A phenylalanine, exposed on a helix just past a tyrosine-bearing loop, is the landmark of this site on DNA topoisomerase IV from Bacteroidota. The sequence used here may be only one domain of the protein, and the binder is a helical miniprotein of 63 residues. Every structure below, and every gain, loss or tie, is a computational estimate and not a measurement.

Target: MEKIILFLFALICFKSYSQNCKEVRTGKFIIENKDYGGSIIIRTENSQEEIVEQLNIHSKFDVTWIDDCNYALSNKVKIKGSEYAFLKGKKTDTIFIQIMKTTANSYTFKATSNFSEFETVGIAKKKL

Starting binder: SVQKALDKFSEIVKKYKDNPRAQLAAARAHLRELEAQGNKSRLWLFVIKLAKMQIAKVEKQLQ

Computed backbone of the complex, before any changes:
Amino acid sequence: MEKIILFLFALICFKSYSQNCKEVRTGKFIIENKDYGGSIIIRTENSQEEIVEQLNIHSKFDVTWIDDCNYALSNKVKIKGSEYAFLKGKKTDTIFIQIMKTTANSYTFKATSNFSEFETVGIAKKKL
Amino acid sequence: SVQKALDKFSEIVKKYKDNPRAQLAAARAHLRELEAQGNKSRLWLFVIKLAKMQIAKVEKQLQ
């Protein structure tokens, strides 16, 4: 009895841990940040818009899925607001996003790139 | 303001578009001016960090 209960508890914890990355593949999200107030993310299958209100930034990237939990952002363009030429990257600049963990209302991610050695880890919350 | 600081960097890029080393020198000078203001707000310090990262990227490209 006790061994069976412990085994069932481990299975329940495992199920709670294994979230499907496809549930956050598209949608609207908020990434909070204390420095600039955060950003709003709007992702479709092939594009991602990012809005950073404190910097007057509204950009769009192409999205290329590598697998269910990994995608690339490329070809950044301005939708509206400001385009800061000094912060404009090269056409080949690519950001790689790994979705690491999902919950019903959020996901964690790691961001890397081909233009910087910095890694960023963050949390995106679904916006309904 | 943060917007004006970023706009000044954009002006530098446009002014020195055909002279990358002069562009870098002007960007470094502007960064020093921004740092000298002593602003401690989180948004301001984030902008300083962004500027440092972009300058370092350009320096690497000129090597």

At the start, the binder's first helix lies against target Tyr84, Ala85 and Phe86. Its third helix runs from target Lys34, Asp35 and Tyr36 past Phe86 and Leu87 toward Lys90, Asp93 and Phe118. Swaps always name binder residues, and each candidate is built on and compared with the incumbent, the best design so far.

The first candidate is Gln54His, in the third helix. The glutamine hydrogen-bonds to the backbone of target Phe86 and rests against Phe86 and Leu87. Predicted binding is greatly improved, and this becomes the incumbent. The histidine keeps only the side-chain contact with Phe86, but the first helix gains: binder Leu6 and Ser10 now meet Phe86, and binder Lys14 reaches target Ala85. The benefit may be indirect, with the histidine letting the first helix settle more closely on the target.

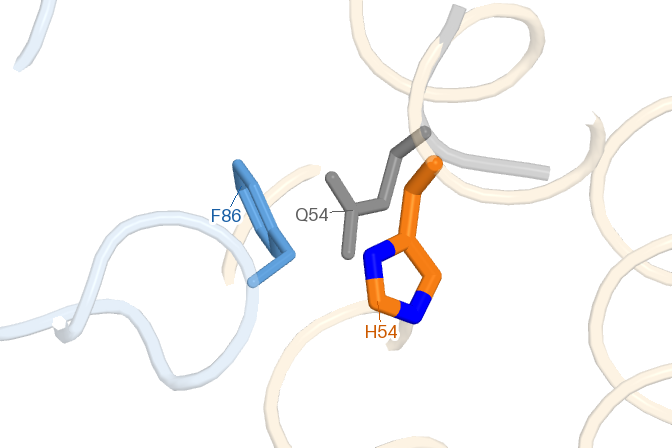
Gln54His beside target Phe86, with the old binder laid onto the new pose; in all close-ups the old side chain is gray, the new one orange and target residues blue. The close-ups each come from a single predicted structure, whose polar contacts are dashed; some don't hold up in repeat predictions, and the text doesn't count them.

Next comes Gln3Leu/Leu6Ile/Phe9Thr/Arg42His. Gln3 hydrogen-bonds to target Ser82 and Tyr84 and touches Asn56, Leu6 sits on Tyr84 and Phe86, and Phe9 meets Phe86. Arg42, in the third helix, lies against the like-charged target Lys34. The set is computed to be unfavorable. The binder adopts a different pose, with His42 hydrogen-bonding to target Gln48 and Glu50. Leu3 touches target Leu55 and Tyr84, Ile6 touches Tyr36, Leu55 and Phe86, and Thr9 has no lasting contact. Losing both a polar anchor and an aromatic contact may unseat the first helix, though no single swap can be blamed.

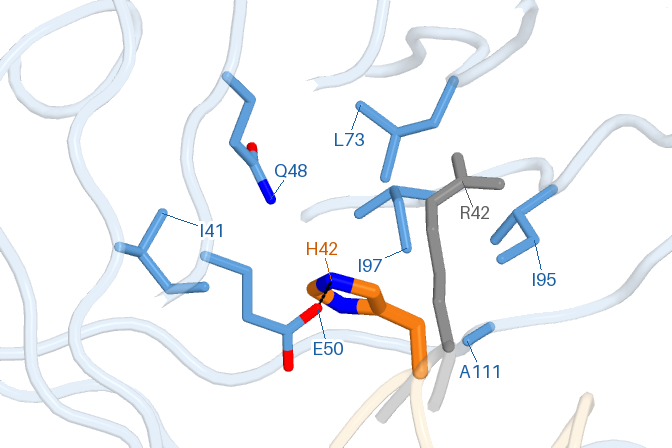
Arg42His with target Ile41, Gln48, Glu50, Leu73, Ile95, Ile97 and Ala111, the old binder laid onto the new pose.

Lys17Glu/Met53Ala alters a loop residue and a third-helix residue, neither in steady contact with the target in the incumbent. Predicted binding is improved, and both swaps are carried forward. The new side chains stay off the target too, so contacts do not explain the gain. A change in overall charge or alanine's preference for helices could contribute, but the swaps are not tested separately.

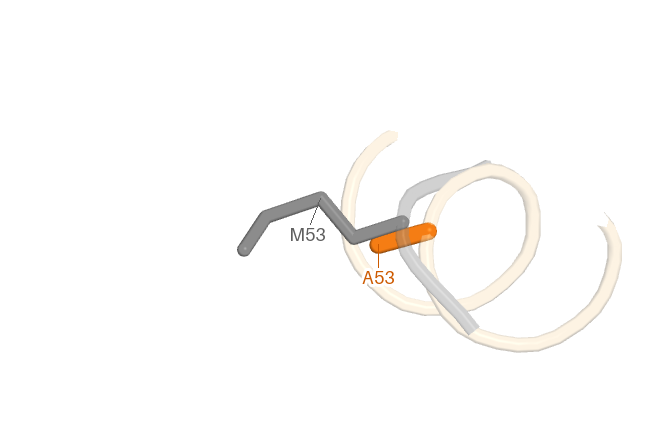
Met53Ala, with no target residue near enough to draw.

Asp7Glu/His54Gln lengthens a first-helix side chain that grazes target Ser82 and Tyr84, and returns glutamine to the place where histidine touches Phe86. Here predicted binding is sharply reduced. Glu7 leans on Tyr84 and Gln54 still meets Phe86, while binder Ser10 picks up Ala85 and binder Ala51 picks up Phe86. However, binder Gln3 loses its hydrogen bonds to Ser82 and Tyr84, and binder Leu6 leaves Phe86. This fits the idea that His54 helps seat the first helix, although Glu7 may share the responsibility.

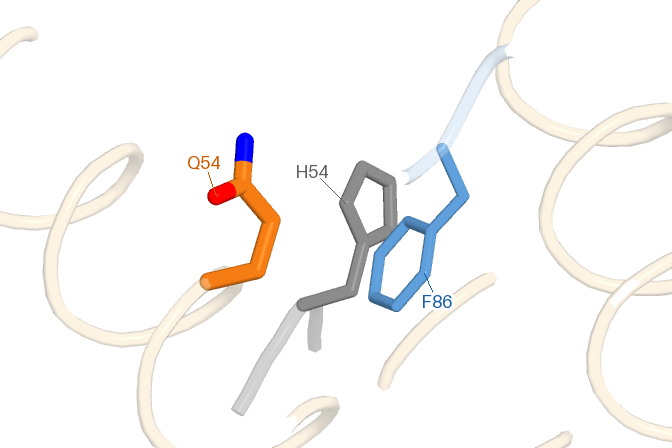
His54Gln next to target Phe86.

Gln37Ala trims a second-helix residue that has no regular contact with the target. Predicted binding is essentially unchanged, and the swap is not kept. The alanine is also clear of the interface, which probably explains why the size of this side chain matters so little.

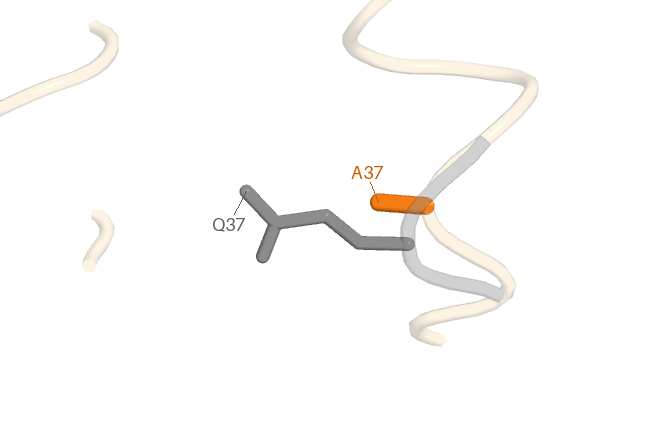
Gln37Ala, with no target residue within drawing range.

Lys14Glu reverses the charge of a first-helix residue lying against target Ala85. The swap is computed to be about neutral, so the incumbent stays. Glutamate touches Ala85 as lysine did. An alanine side chain has no charge to pair with, and presumably either residue can offer it a short stretch of hydrocarbon.

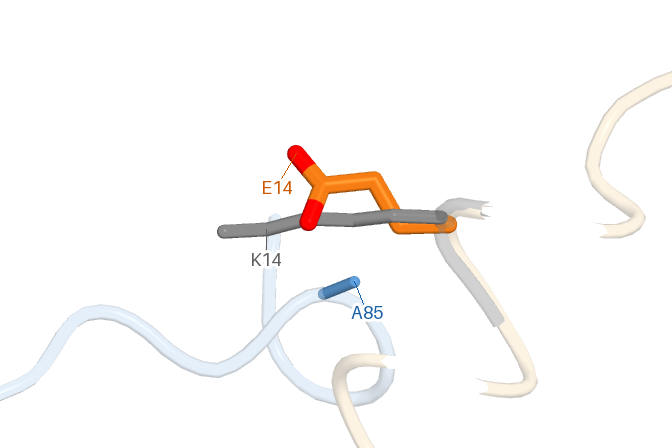
Lys14Glu beside target Ala85.

In Gln3Gly/His54Phe, the residues replaced are the glutamine bonded to target Ser82 and Tyr84 and the histidine on Phe86. The pair reduces predicted binding. Gly3 has no steady contact, Phe54 still meets Phe86, and binder Leu50 loses its touch on that ring. The missing hydrogen bonds and glycine's poor fit in helices are likely costs, but the effect of Phe54 cannot be separated from them.

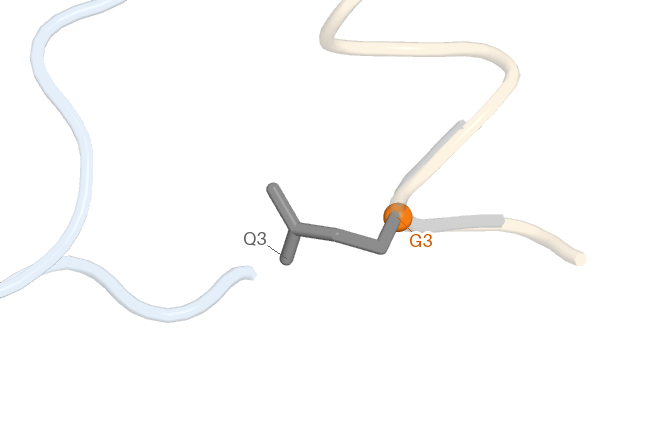
Gln3Gly, with the old binder laid onto the new pose and no target residue close enough to show.

Phe9Met/Ser10Gly changes neighbors in the first helix. Phe9 lies on target Phe86, while Ser10 nestles against Tyr84 and Phe86 and hydrogen-bonds to the backbone of Ala85. This candidate is computed to be strongly unfavorable. Met9 keeps contact with Phe86, but Gly10 only brushes Ala85 and Phe86, and the hydrogen bond is gone. Removing the hydroxyl and loosening the helix may account for much of the loss, with the flexible methionine possibly adding to it.

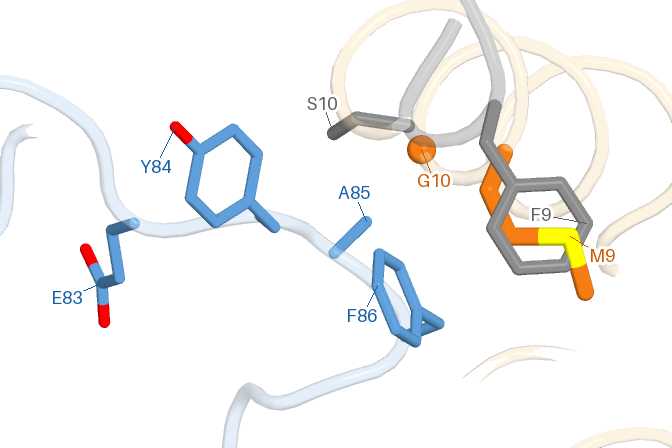
Ser10Gly and Phe9Met with target Glu83, Tyr84, Ala85 and Phe86.

Gln61Glu places an acid near the end of the third helix. The glutamine touched target Lys90 in the starting design but has no steady partner in the incumbent. Predicted binding remains about the same, and the swap is set aside. Glu61 finds no partner either, so the added charge apparently has little to act on.

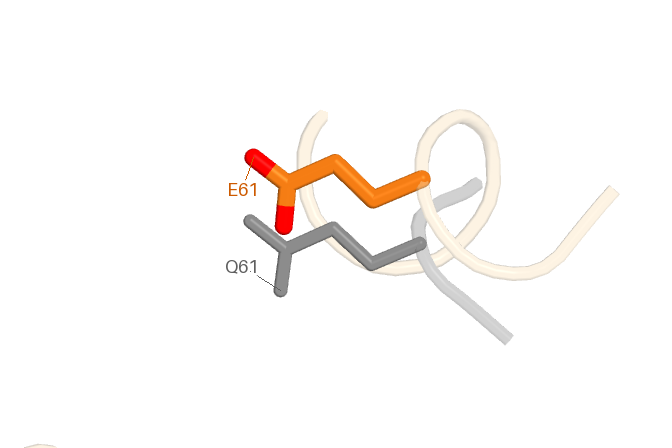
Gln61Glu, with no target residue near enough to appear.

Ser10Thr adds a methyl group to the serine that bonds to the backbone of target Ala85 and fits against Tyr84 and Phe86. Predicted binding is greatly reduced. Threonine keeps the hydrogen bond and touches Tyr84 and Ala85, but no longer meets Phe86. Since this swap is made alone, it shows that the hydrogen bond is not sufficient. The space seems too tight for a branched side chain.

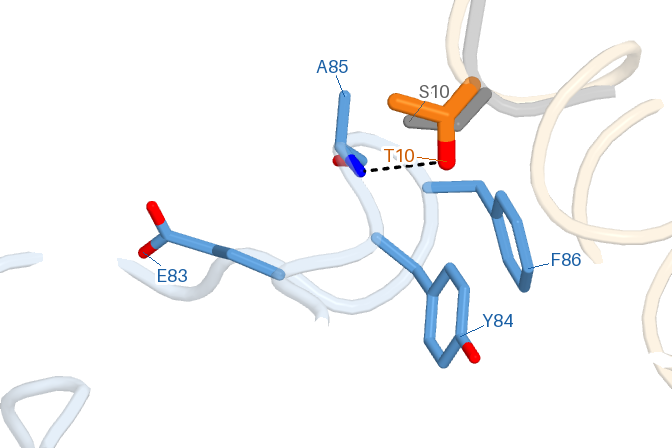
Ser10Thr among target Glu83, Tyr84, Ala85 and Phe86.

Val2Lys/Ser10Trp/Leu43Gln/Phe46Asn alters both contacting helices. Val2 skims target Gln54, and Ser10 holds its place by Tyr84, Ala85 and Phe86. Leu43 makes a backbone-to-backbone hydrogen bond with target Asp35 and rests on Tyr36 and Gln54, while Phe46 covers Asp35 and Tyr36. The combination is computed to be highly unfavorable. The binder moves to another pose, where Trp10 lies by target Ser74, Thr92 and Thr94, Asn46 meets Ile66 and Phe96, Lys2 grazes Ser113, and Gln43 has no lasting contact. Tryptophan probably cannot fit the serine's niche, and the polar replacements remove hydrophobic cover from Tyr36. Either could displace the binder.

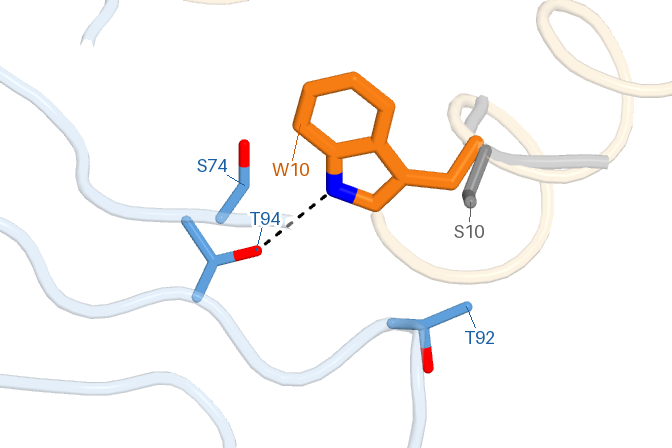
Ser10Trp with target Ser74, Thr92 and Thr94, the old binder laid onto the new pose.

Gln3Phe puts an aromatic ring in place of the amide that touches target Asn56 and bonds to Ser82 and Tyr84. With this swap, predicted binding is reduced. The ring lies against target Gln54, Leu55 and Asn56 and cannot make the glutamine's hydrogen bonds. Nonpolar contact appears to be a poor trade for them, in keeping with the earlier candidates carrying leucine or glycine here.

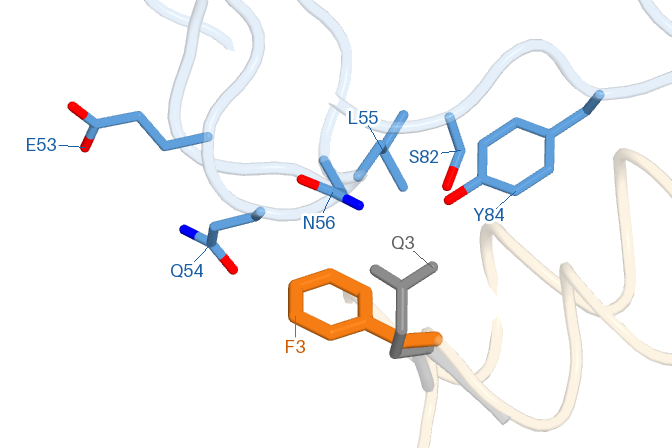
Gln3Phe with target Glu53, Gln54, Leu55, Asn56, Ser82 and Tyr84.

Lys14Glu/Ala27Val/Ala51Val/Gln61Glu combines two swaps already seen with new valines in the second and third helices. Of the old residues, only Lys14 steadily touches the target, at Ala85. The set is computed to be favorable, and all four swaps enter the incumbent. Glu14 just grazes Ala85, the other three make no steady contact, and binder Leu50 and His54 both lose their contact with Phe86. The contacts therefore do not explain the gain. Each glutamate was neutral alone, so the valines may help by firming up the binder's own fold, or the swaps may work only together.

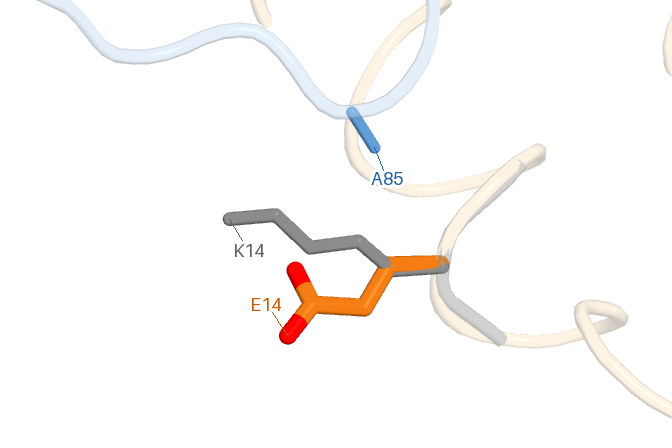
Lys14Glu beside target Ala85, with the old binder laid onto the new pose.

Phe9Tyr adds a hydroxyl to the first-helix ring that meets target Phe86. The result is reduced predicted binding. Tyrosine still touches Phe86, and its hydroxyl gains no hydrogen bond to the target. A polar group may be unwelcome in this hydrophobic spot, though the contacts alone do not show why.

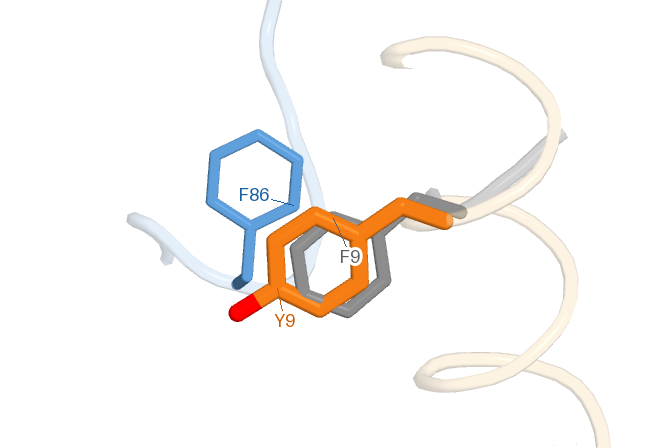
Phe9Tyr against target Phe86.

Ser10Asp brings a negative charge to the position tucked against target Tyr84 and Phe86 and bonded to the Ala85 backbone. It is computed to be very unfavorable. Aspartate retains a hydrogen bond to that backbone and still touches Tyr84, but loses Phe86. Binder His54 regains contact with Phe86, while binder Gln3 loses its bond to target Ser82. As with threonine, a larger side chain seems to disturb the fit, and partly burying a charge would add to the cost.

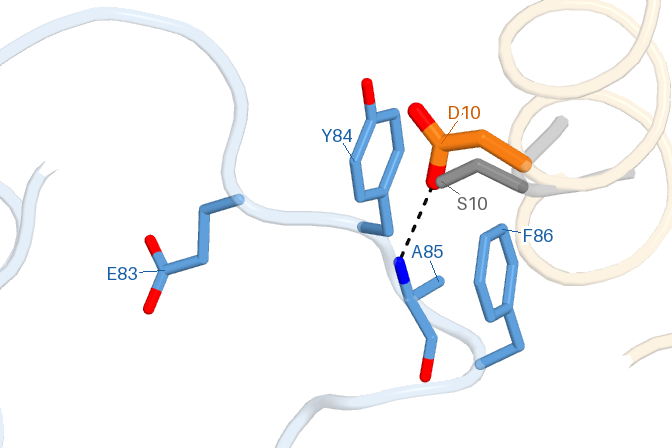
Ser10Asp among target Glu83, Tyr84, Ala85 and Phe86.

Ser10Phe/Arg42Glu replaces the serine bonded to target Ala85 with a large ring, and reverses the charge of the arginine beside target Lys34. Predicted binding is severely reduced. No reliable pose emerges, so no new contacts can be described. Glutamate might be expected to suit a nearby lysine, but this candidate cannot settle that. The single swaps at position 10 make crowding by phenylalanine the likelier cause.

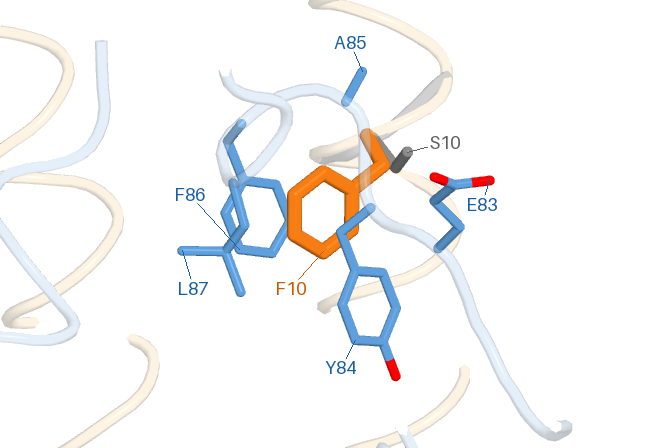
Ser10Phe with target Glu83, Tyr84, Ala85, Phe86 and Leu87, the variant laid onto the earlier design's pose.

The best design overall carries Lys14Glu/Lys17Glu/Ala27Val/Ala51Val/Met53Ala/Gln54His/Gln61Glu. Its predicted binding is greatly improved over the start, and its interface is modelled with confidence.

Final binder: SVQKALDKFSEIVEKYEDNPRAQLAAVRAHLRELEAQGNKSRLWLFVIKLVKAHIAKVEKELQ

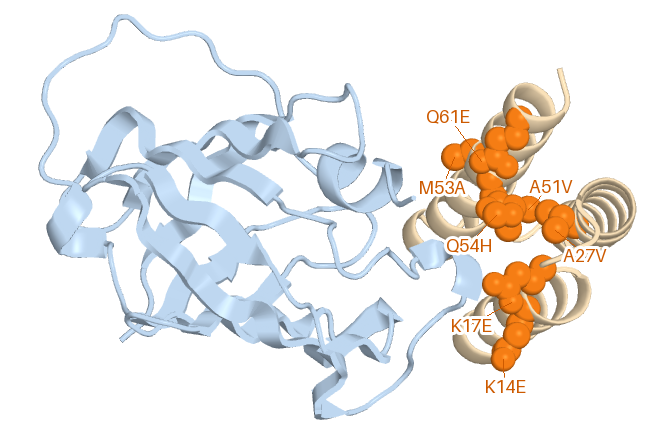
The whole final complex, with the target pale blue, the binder pale orange and side chains that differ from the start as orange spheres.

The predictions favor a binder whose first helix fits closely around target Tyr84, Ala85 and Phe86. Binder position 10 is best left as serine, which is small and neutral and reaches the Ala85 backbone while touching both rings. Position 3 prefers glutamine, with its hydrogen bonds to target Ser82 and Tyr84. Binder Leu6, Phe9 and Val13 supply the hydrophobic surround for Phe86, and phenylalanine does better than tyrosine at position 9.

On the third helix, binder Leu43 and Phe46 cover target Tyr36, Leu43 bonds to Asp35 through its backbone, and Arg42 lies by Lys34 despite their like charges. These binder positions are changed only alongside others, so their individual needs are less certain. Histidine is favored over glutamine at binder position 54, even though it ends without a steady target contact, and other swaps off the interface can help in combination.

The predictions argue against larger, branched or charged side chains at position 10, and probably glycine too. They also disfavor giving up the hydrogen bonds at position 3, or adding polarity at position 9 where the binder meets target Phe86.